User: The target is FliS, a flagellar secretion chaperone from Gammaproteobacteria. Its site is mostly helical, with adjoining loops, and the binder is an antibody Fv.

Target: MNGLQAYQRVNTQTSITDADPHKLIQLLYNGALERINMAKARMQAKDFEGKGKLISKAIEIISGLRGFLDFEKGGDLAERLESLYDYMERTLFEANAKNDVAKLDEVADLLRPIKDGWDGIREEATSLQQQAV

Starting design: VH: QVQLVQSGAEVKKPGASVKVSCKGSGYTFKRRVIHWVRQAPGQRLEWIGEIRPKFDGAYYNQKFKGRVTLTVDISASTAYMELSSLRSEDTAVYYCARALKLTGYPNGFDVWGQGTLVTVSS VL: DVVMTQSPLSLPVTPGEPASISCRSSQSEDILDVLVQLNWYLQKPGQSPQLLIYGISNRASGVPDRFSGSGSGTDFTLKISRVEAEDVGVYYCMQSRPLGATFGQGTKVEIK

How do they meet?

Advisor: The heavy chain faces a charged patch including target R66, E79, E82 and E89, while the light chain covers target L27, L28, E60 and I61. Numbering runs sequentially along each chain. All structures and binding changes here are computed, not measured.

User: What do heavy R52N and light L32K do?

Advisor: Predicted affinity decreases sharply, so the start remains the running best. Heavy R52 hydrogen-bonds to target S63 and pairs with E89, while light L32 rests against target K57 and I61. The variant cannot be placed reliably, so its contacts are unknown, and either replacement could be responsible.

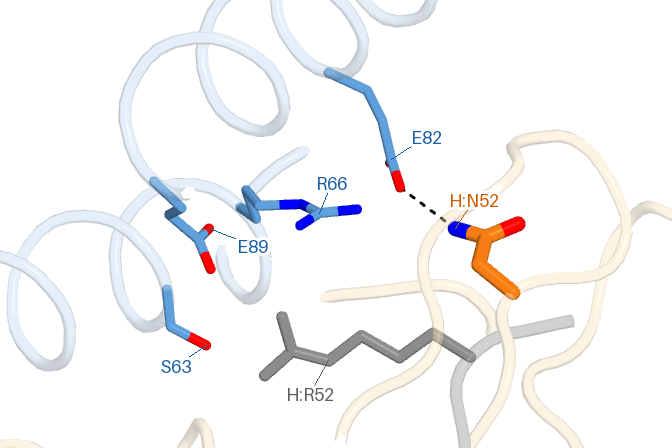
Heavy R52N is shown with the old side chain gray, the new one orange, and target S63, R66, E82 and E89 blue. Only one of the repeated predictions is pictured each time, with dashes for its possible hydrogen bonds; the discussion ignores those that don't recur across predictions.

User: What about heavy L102I?

Advisor: It comes out ahead in the prediction and is kept. Both side chains lie against target F71. Neighboring heavy T103 gains contact with target G67 and loses a hydrogen bond to the R66 backbone. Isoleucine branches closer to the backbone, which may reseat the loop.

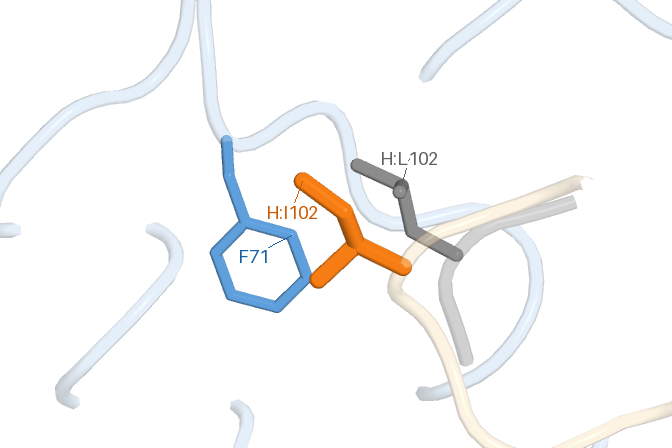
Heavy L102I is shown with target F71.

User: And heavy V33D with heavy T103R?

Advisor: Predicted affinity increases, and both carry forward. Heavy V33 has no steady contact, whereas aspartate forms a salt bridge with target R66. Heavy R103 only grazes target Q8 and R9, giving up threonine's contacts with R66, G67 and F71. Heavy R52 also gains a salt bridge with target D86. Better charge pairing plausibly helps, though neither replacement is isolated.

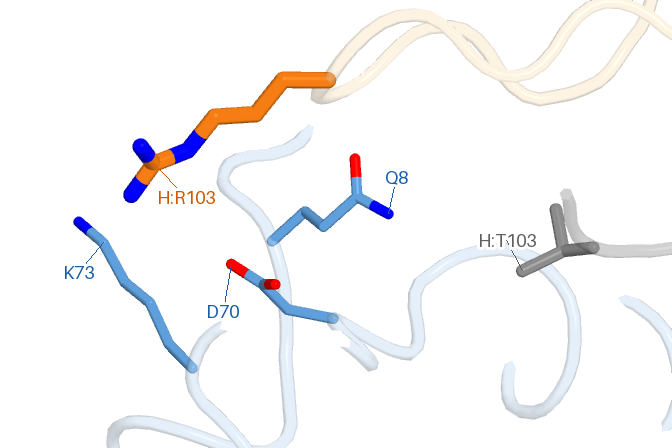
Heavy T103R is shown with target Q8, D70 and K73, the old binder overlaid on the new pose.

User: How do heavy G57T and heavy K101R fare?

Advisor: The pair comes out ahead in the prediction and joins the running best. Where glycine has no lasting contact, heavy T57 hydrogen-bonds to target D86 and leans on R90. Heavy R101 keeps lysine's contact with target F71 but approaches the similarly charged R66. Threonine's new contacts may outweigh that repulsion, although this round cannot separate the effects.

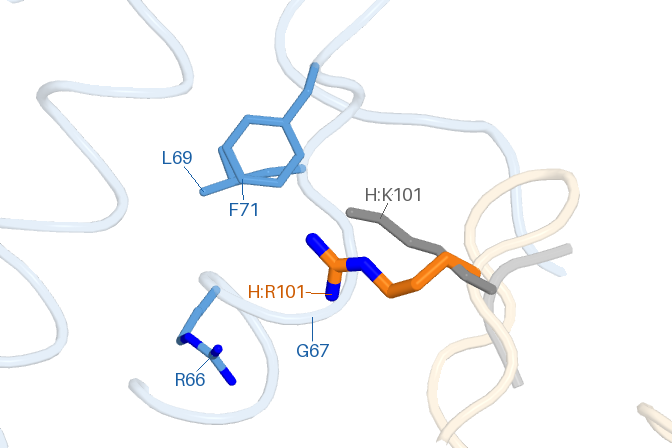
Heavy K101R is shown with target R66, G67, L69 and F71.

User: What follows from heavy G104P, light V34E and light L99I?

Advisor: Predicted affinity increases, and all three are kept. The pose shifts, and heavy P104 settles against target F68, which glycine only brushes. Light E34 loses valine's packing against target I16 and L24, scarcely reaching the latter. Light I99 retains leucine's contacts with target I59, E60 and S63, and its backbone adds a hydrogen bond to E60. A closer overall fit may explain the gain.

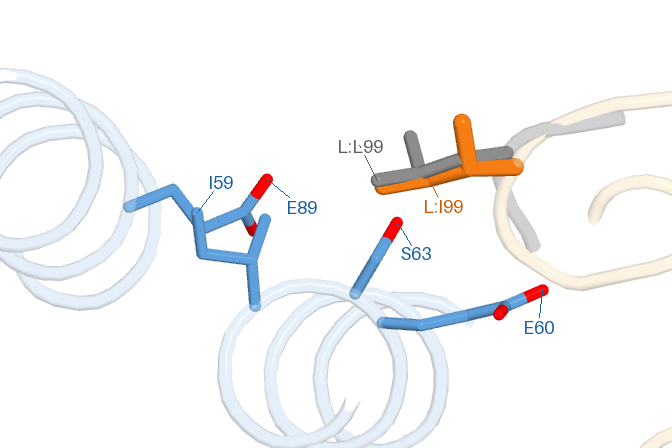
Light L99I is shown with target I59, E60, S63 and E89.

User: What about heavy R31K, heavy R103K and light D30Y?

Advisor: Predicted affinity hardly changes, so the running best stands. Heavy K31 loses arginine's salt bridge with target E79, and light Y30 loses aspartate's with target R35 and K57. Heavy R103 by now pairs with target D70, and lysine preserves that pairing. The lost bridges appear dispensable, perhaps because water competes well for surface charges.

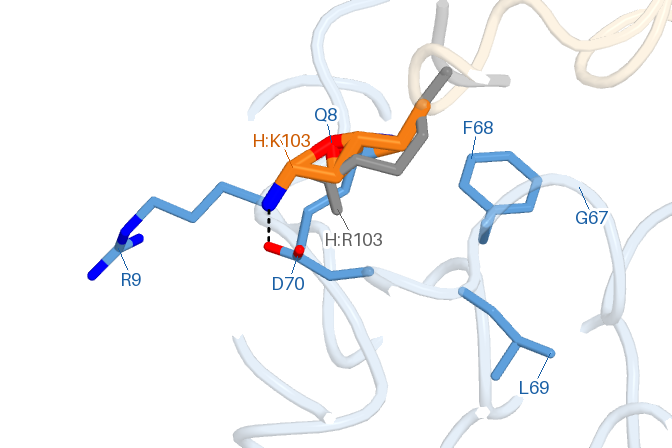
Heavy R103K is shown with target Q8, R9, G67, F68, L69 and D70.

User: And heavy P104G alone?

Advisor: It comes out level in the prediction, and proline stays. The pose shifts, trading proline's packing against target F68 for a hydrogen bond between the glycine and target G67 backbones. Heavy R101 also pairs with target E82. This reversal suggests that the earlier gain does not require proline.

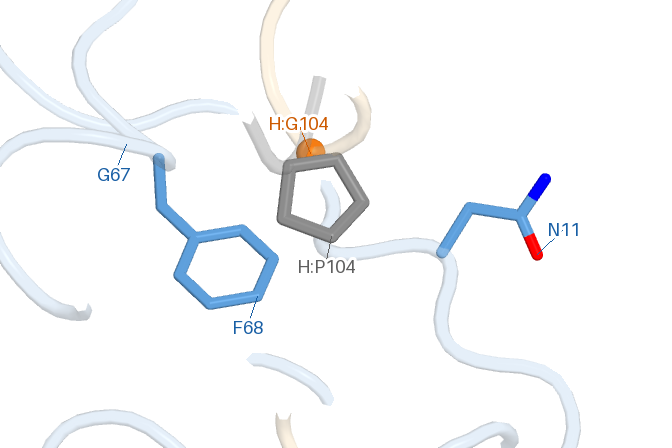
Heavy P104G is shown with target N11, G67 and F68.

User: What happens with heavy D33E and heavy K54H?

Advisor: This variant comes out behind in the prediction and is dropped. Heavy E33 still pairs with target R66, but heavy H54 merely skims target E82, losing lysine's salt bridges with E79 and E82. Histidine is shorter and mostly uncharged, so it probably suits this acidic patch less well. The longer glutamate could also contribute.

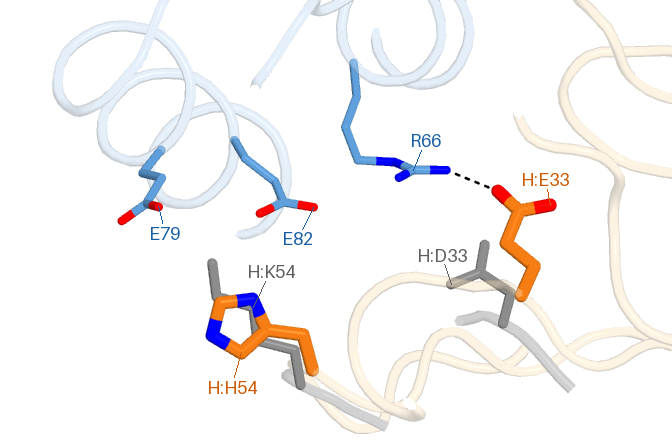
Heavy K54H and D33E are shown with target R66, E79 and E82.

User: How does light E34L do?

Advisor: Predicted affinity holds steady, and glutamate remains. Leucine nestles against target L24, which glutamate hardly reaches, while heavy R103 loses a hydrogen bond to the target R9 backbone. The hydrophobic contact may be worth little, or be offset by that loss.

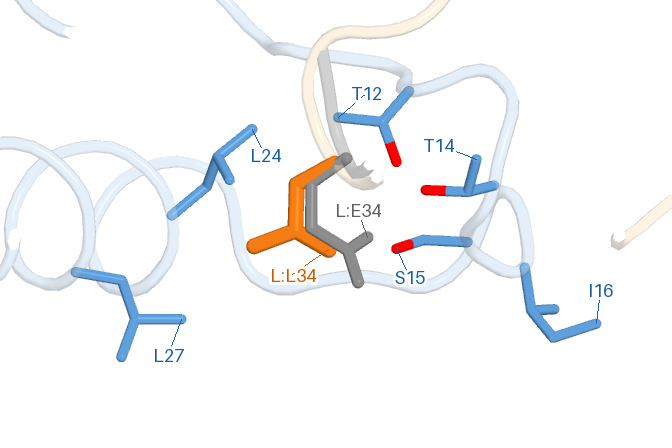
Light E34L is shown with target T12, T14, S15, I16, L24 and L27.

User: And light N58L?

Advisor: The prediction is about the same, so it is not adopted. Leucine cannot make asparagine's hydrogen bond to target Q13 and finds no stable partner. Heavy R101 gains a salt bridge with target E82, so the lost bond seems either minor or compensated.

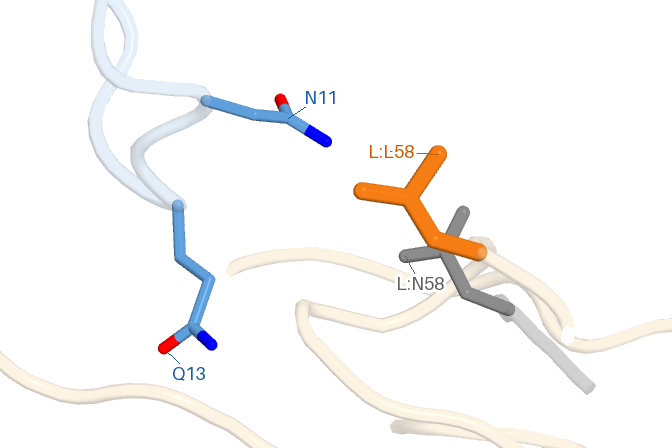
Light N58L is shown with target N11 and Q13.

User: What do heavy Y105S and light D30K give?

Advisor: They tie with the running best in the prediction, and neither is kept. Heavy S105 loses tyrosine's packing against target R66 and G67 but retains the backbone hydrogen bond with G67, which needs no ring. Light K30 gives up the bridges to target R35 and K57. Light E29 pairs with target K57 instead, possibly cushioning the charge reversal.

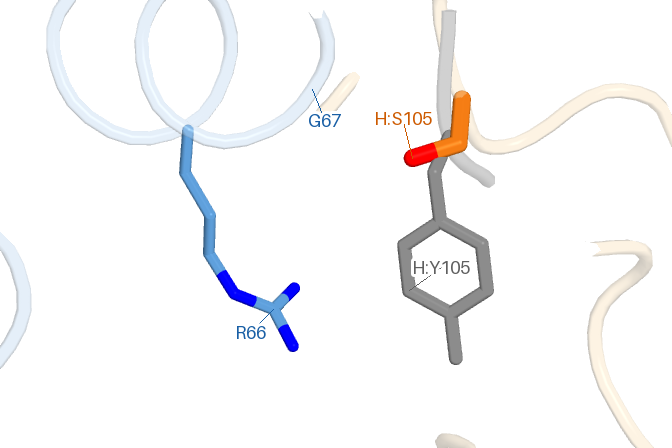
Heavy Y105S is shown with target R66 and G67.

User: What about heavy P104Q, light L32F and light D33S?

Advisor: Predicted affinity is essentially unchanged, and the running best stays. In a shifted pose, heavy Q104 leaves target F68 and grazes N11. Light F32 lies against target L27, L28, G31 and I61, where leucine meets E60 and I61. Light S33 brushes target S15, whereas aspartate has no steady partner. Broader aromatic packing brings no evident net benefit in this combination.

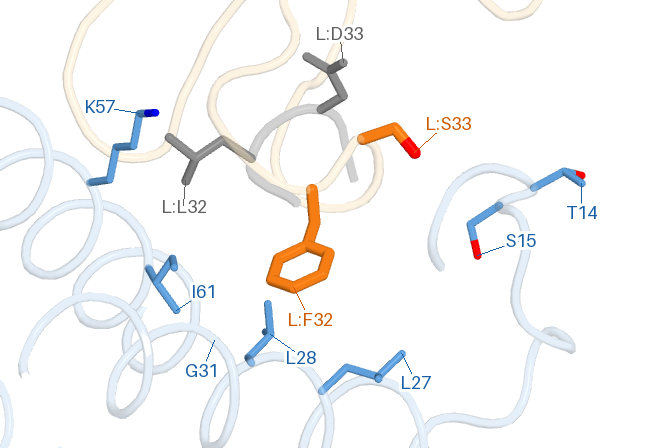
Light L32F and D33S are shown with target T14, S15, L27, L28, G31, K57 and I61.

User: How does light E34H compare?

Advisor: It comes out even in the prediction and is set aside. The pose shifts, and histidine touches target V10, T17, L24 and L27, far beyond glutamate's slight contact with L24. The contacts do not explain why this gains nothing.

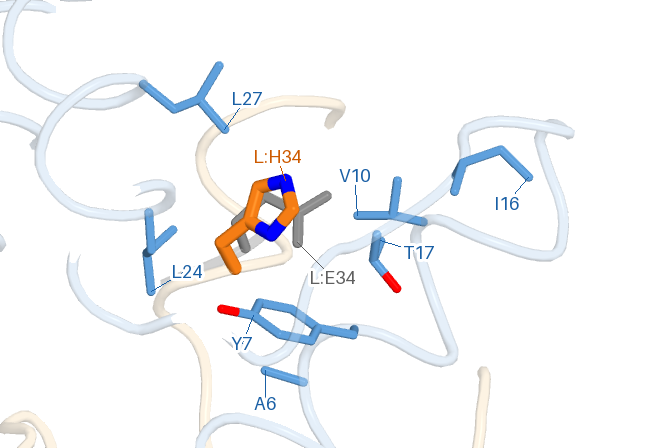
Light E34H is shown with target A6, Y7, V10, I16, T17, L24 and L27.

User: And heavy R31Y?

Advisor: There is no real change in predicted affinity, so arginine stays. The salt bridge with target E79 disappears, and tyrosine makes no lasting contact. As with lysine here, that bridge appears to contribute little.

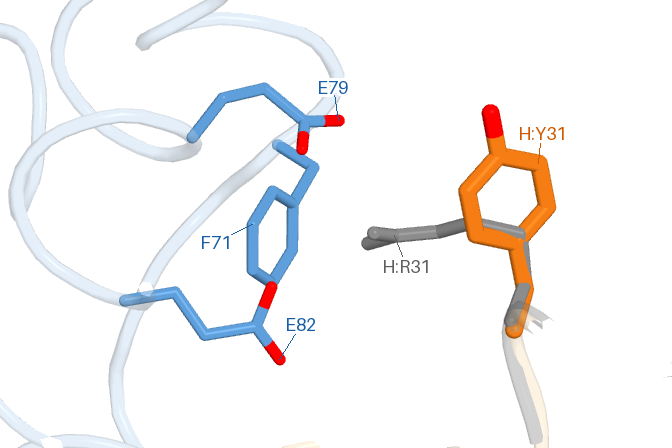
Heavy R31Y is shown with target F71, E79 and E82.

User: What comes of heavy R103G with light P98K?

Advisor: They come out far behind in the prediction and are discarded. Heavy R103 pairs with target D70, rests on F68 and hydrogen-bonds to the R9 and F68 backbones, while glycine only skims G64, G67 and F68. Light P98 fits against target E60, S63 and G64, whereas lysine meets S56 and E60, its backbone hydrogen bond moving from S63 to E60. The pose shifts too. Losing arginine's reach, proline's compact fit, or both could be responsible.

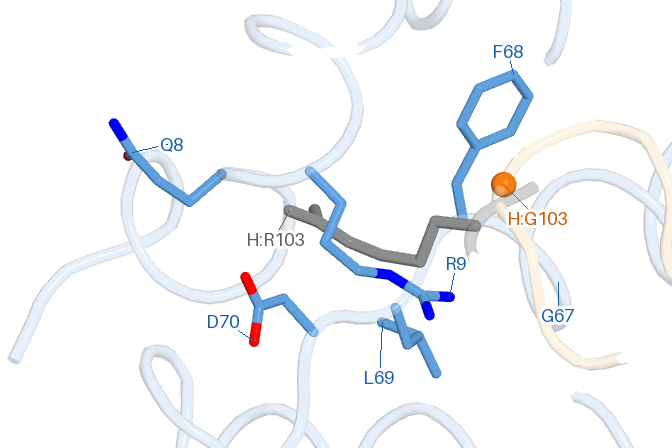
Heavy R103G is shown with target Q8, R9, G67, F68, L69 and D70.

User: What does heavy R52Y do?

Advisor: Predicted affinity decreases, and arginine is retained. Tyrosine contacts and hydrogen-bonds to target E82, abandoning arginine's bonds to S63 and E89. The pose shifts, and heavy D33 loses its bridge to target R66. Despite lying near that positive residue, heavy R52 seems to hold the surrounding polar network together.

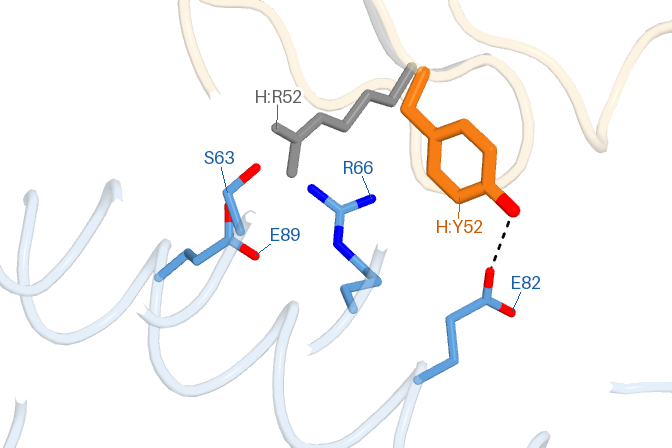
Heavy R52Y is shown with target S63, R66, E82 and E89.

User: Which design is best overall?

Advisor: It is the one from round five, with predicted affinity far above the start. It carries heavy V33D, G57T, K101R, L102I, T103R and G104P, plus light V34E and L99I.

Final design: VH: QVQLVQSGAEVKKPGASVKVSCKGSGYTFKRRDIHWVRQAPGQRLEWIGEIRPKFDTAYYNQKFKGRVTLTVDISASTAYMELSSLRSEDTAVYYCARALRIRPYPNGFDVWGQGTLVTVSS VL: DVVMTQSPLSLPVTPGEPASISCRSSQSEDILDELVQLNWYLQKPGQSPQLLIYGISNRASGVPDRFSGSGSGTDFTLKISRVEAEDVGVYYCMQSRPIGATFGQGTKVEIK

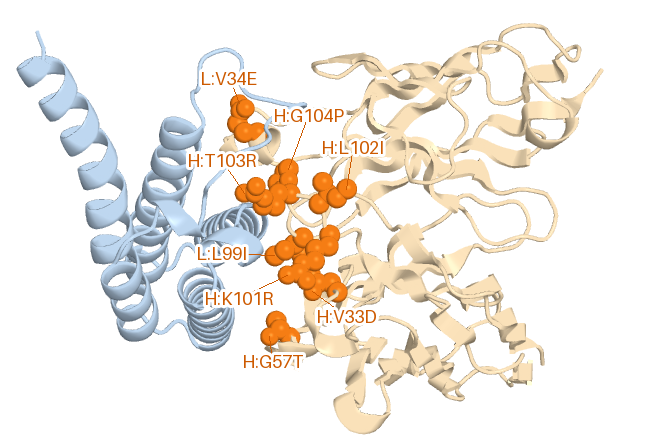
The final complex is shown with the target pale blue, the binder pale orange, and side chains that differ from the start as orange spheres.

User: What does this target want from a binder?

Advisor: The predictions favor matching its charged patch. The clearest case is arginine at heavy 52, reaching target S63 and E89. Evidence from combined replacements also supports lysine at heavy 54 for target E79 and E82, aspartate at heavy 33 for target R66, threonine at heavy 57 for target D86 and R90, and a long positive side chain at heavy 103 for target D70.

For shape, they prefer isoleucine to leucine at heavy 102. The best design also sets light P98 and I99 against the target helix around E60 and S63, and a hydrophobic light 32 against target I61, though none of these is tested alone.

Heavy 31, 104 and 105 and light 30, 33, 34 and 58 tolerate the replacements tried, and extra contact does not reliably increase predicted affinity. The predictions argue against tyrosine at heavy 52, and against the pairs heavy R52N with light L32K, heavy D33E with heavy K54H, and heavy R103G with light P98K, each of which removes a positive side chain paired with an acidic target residue.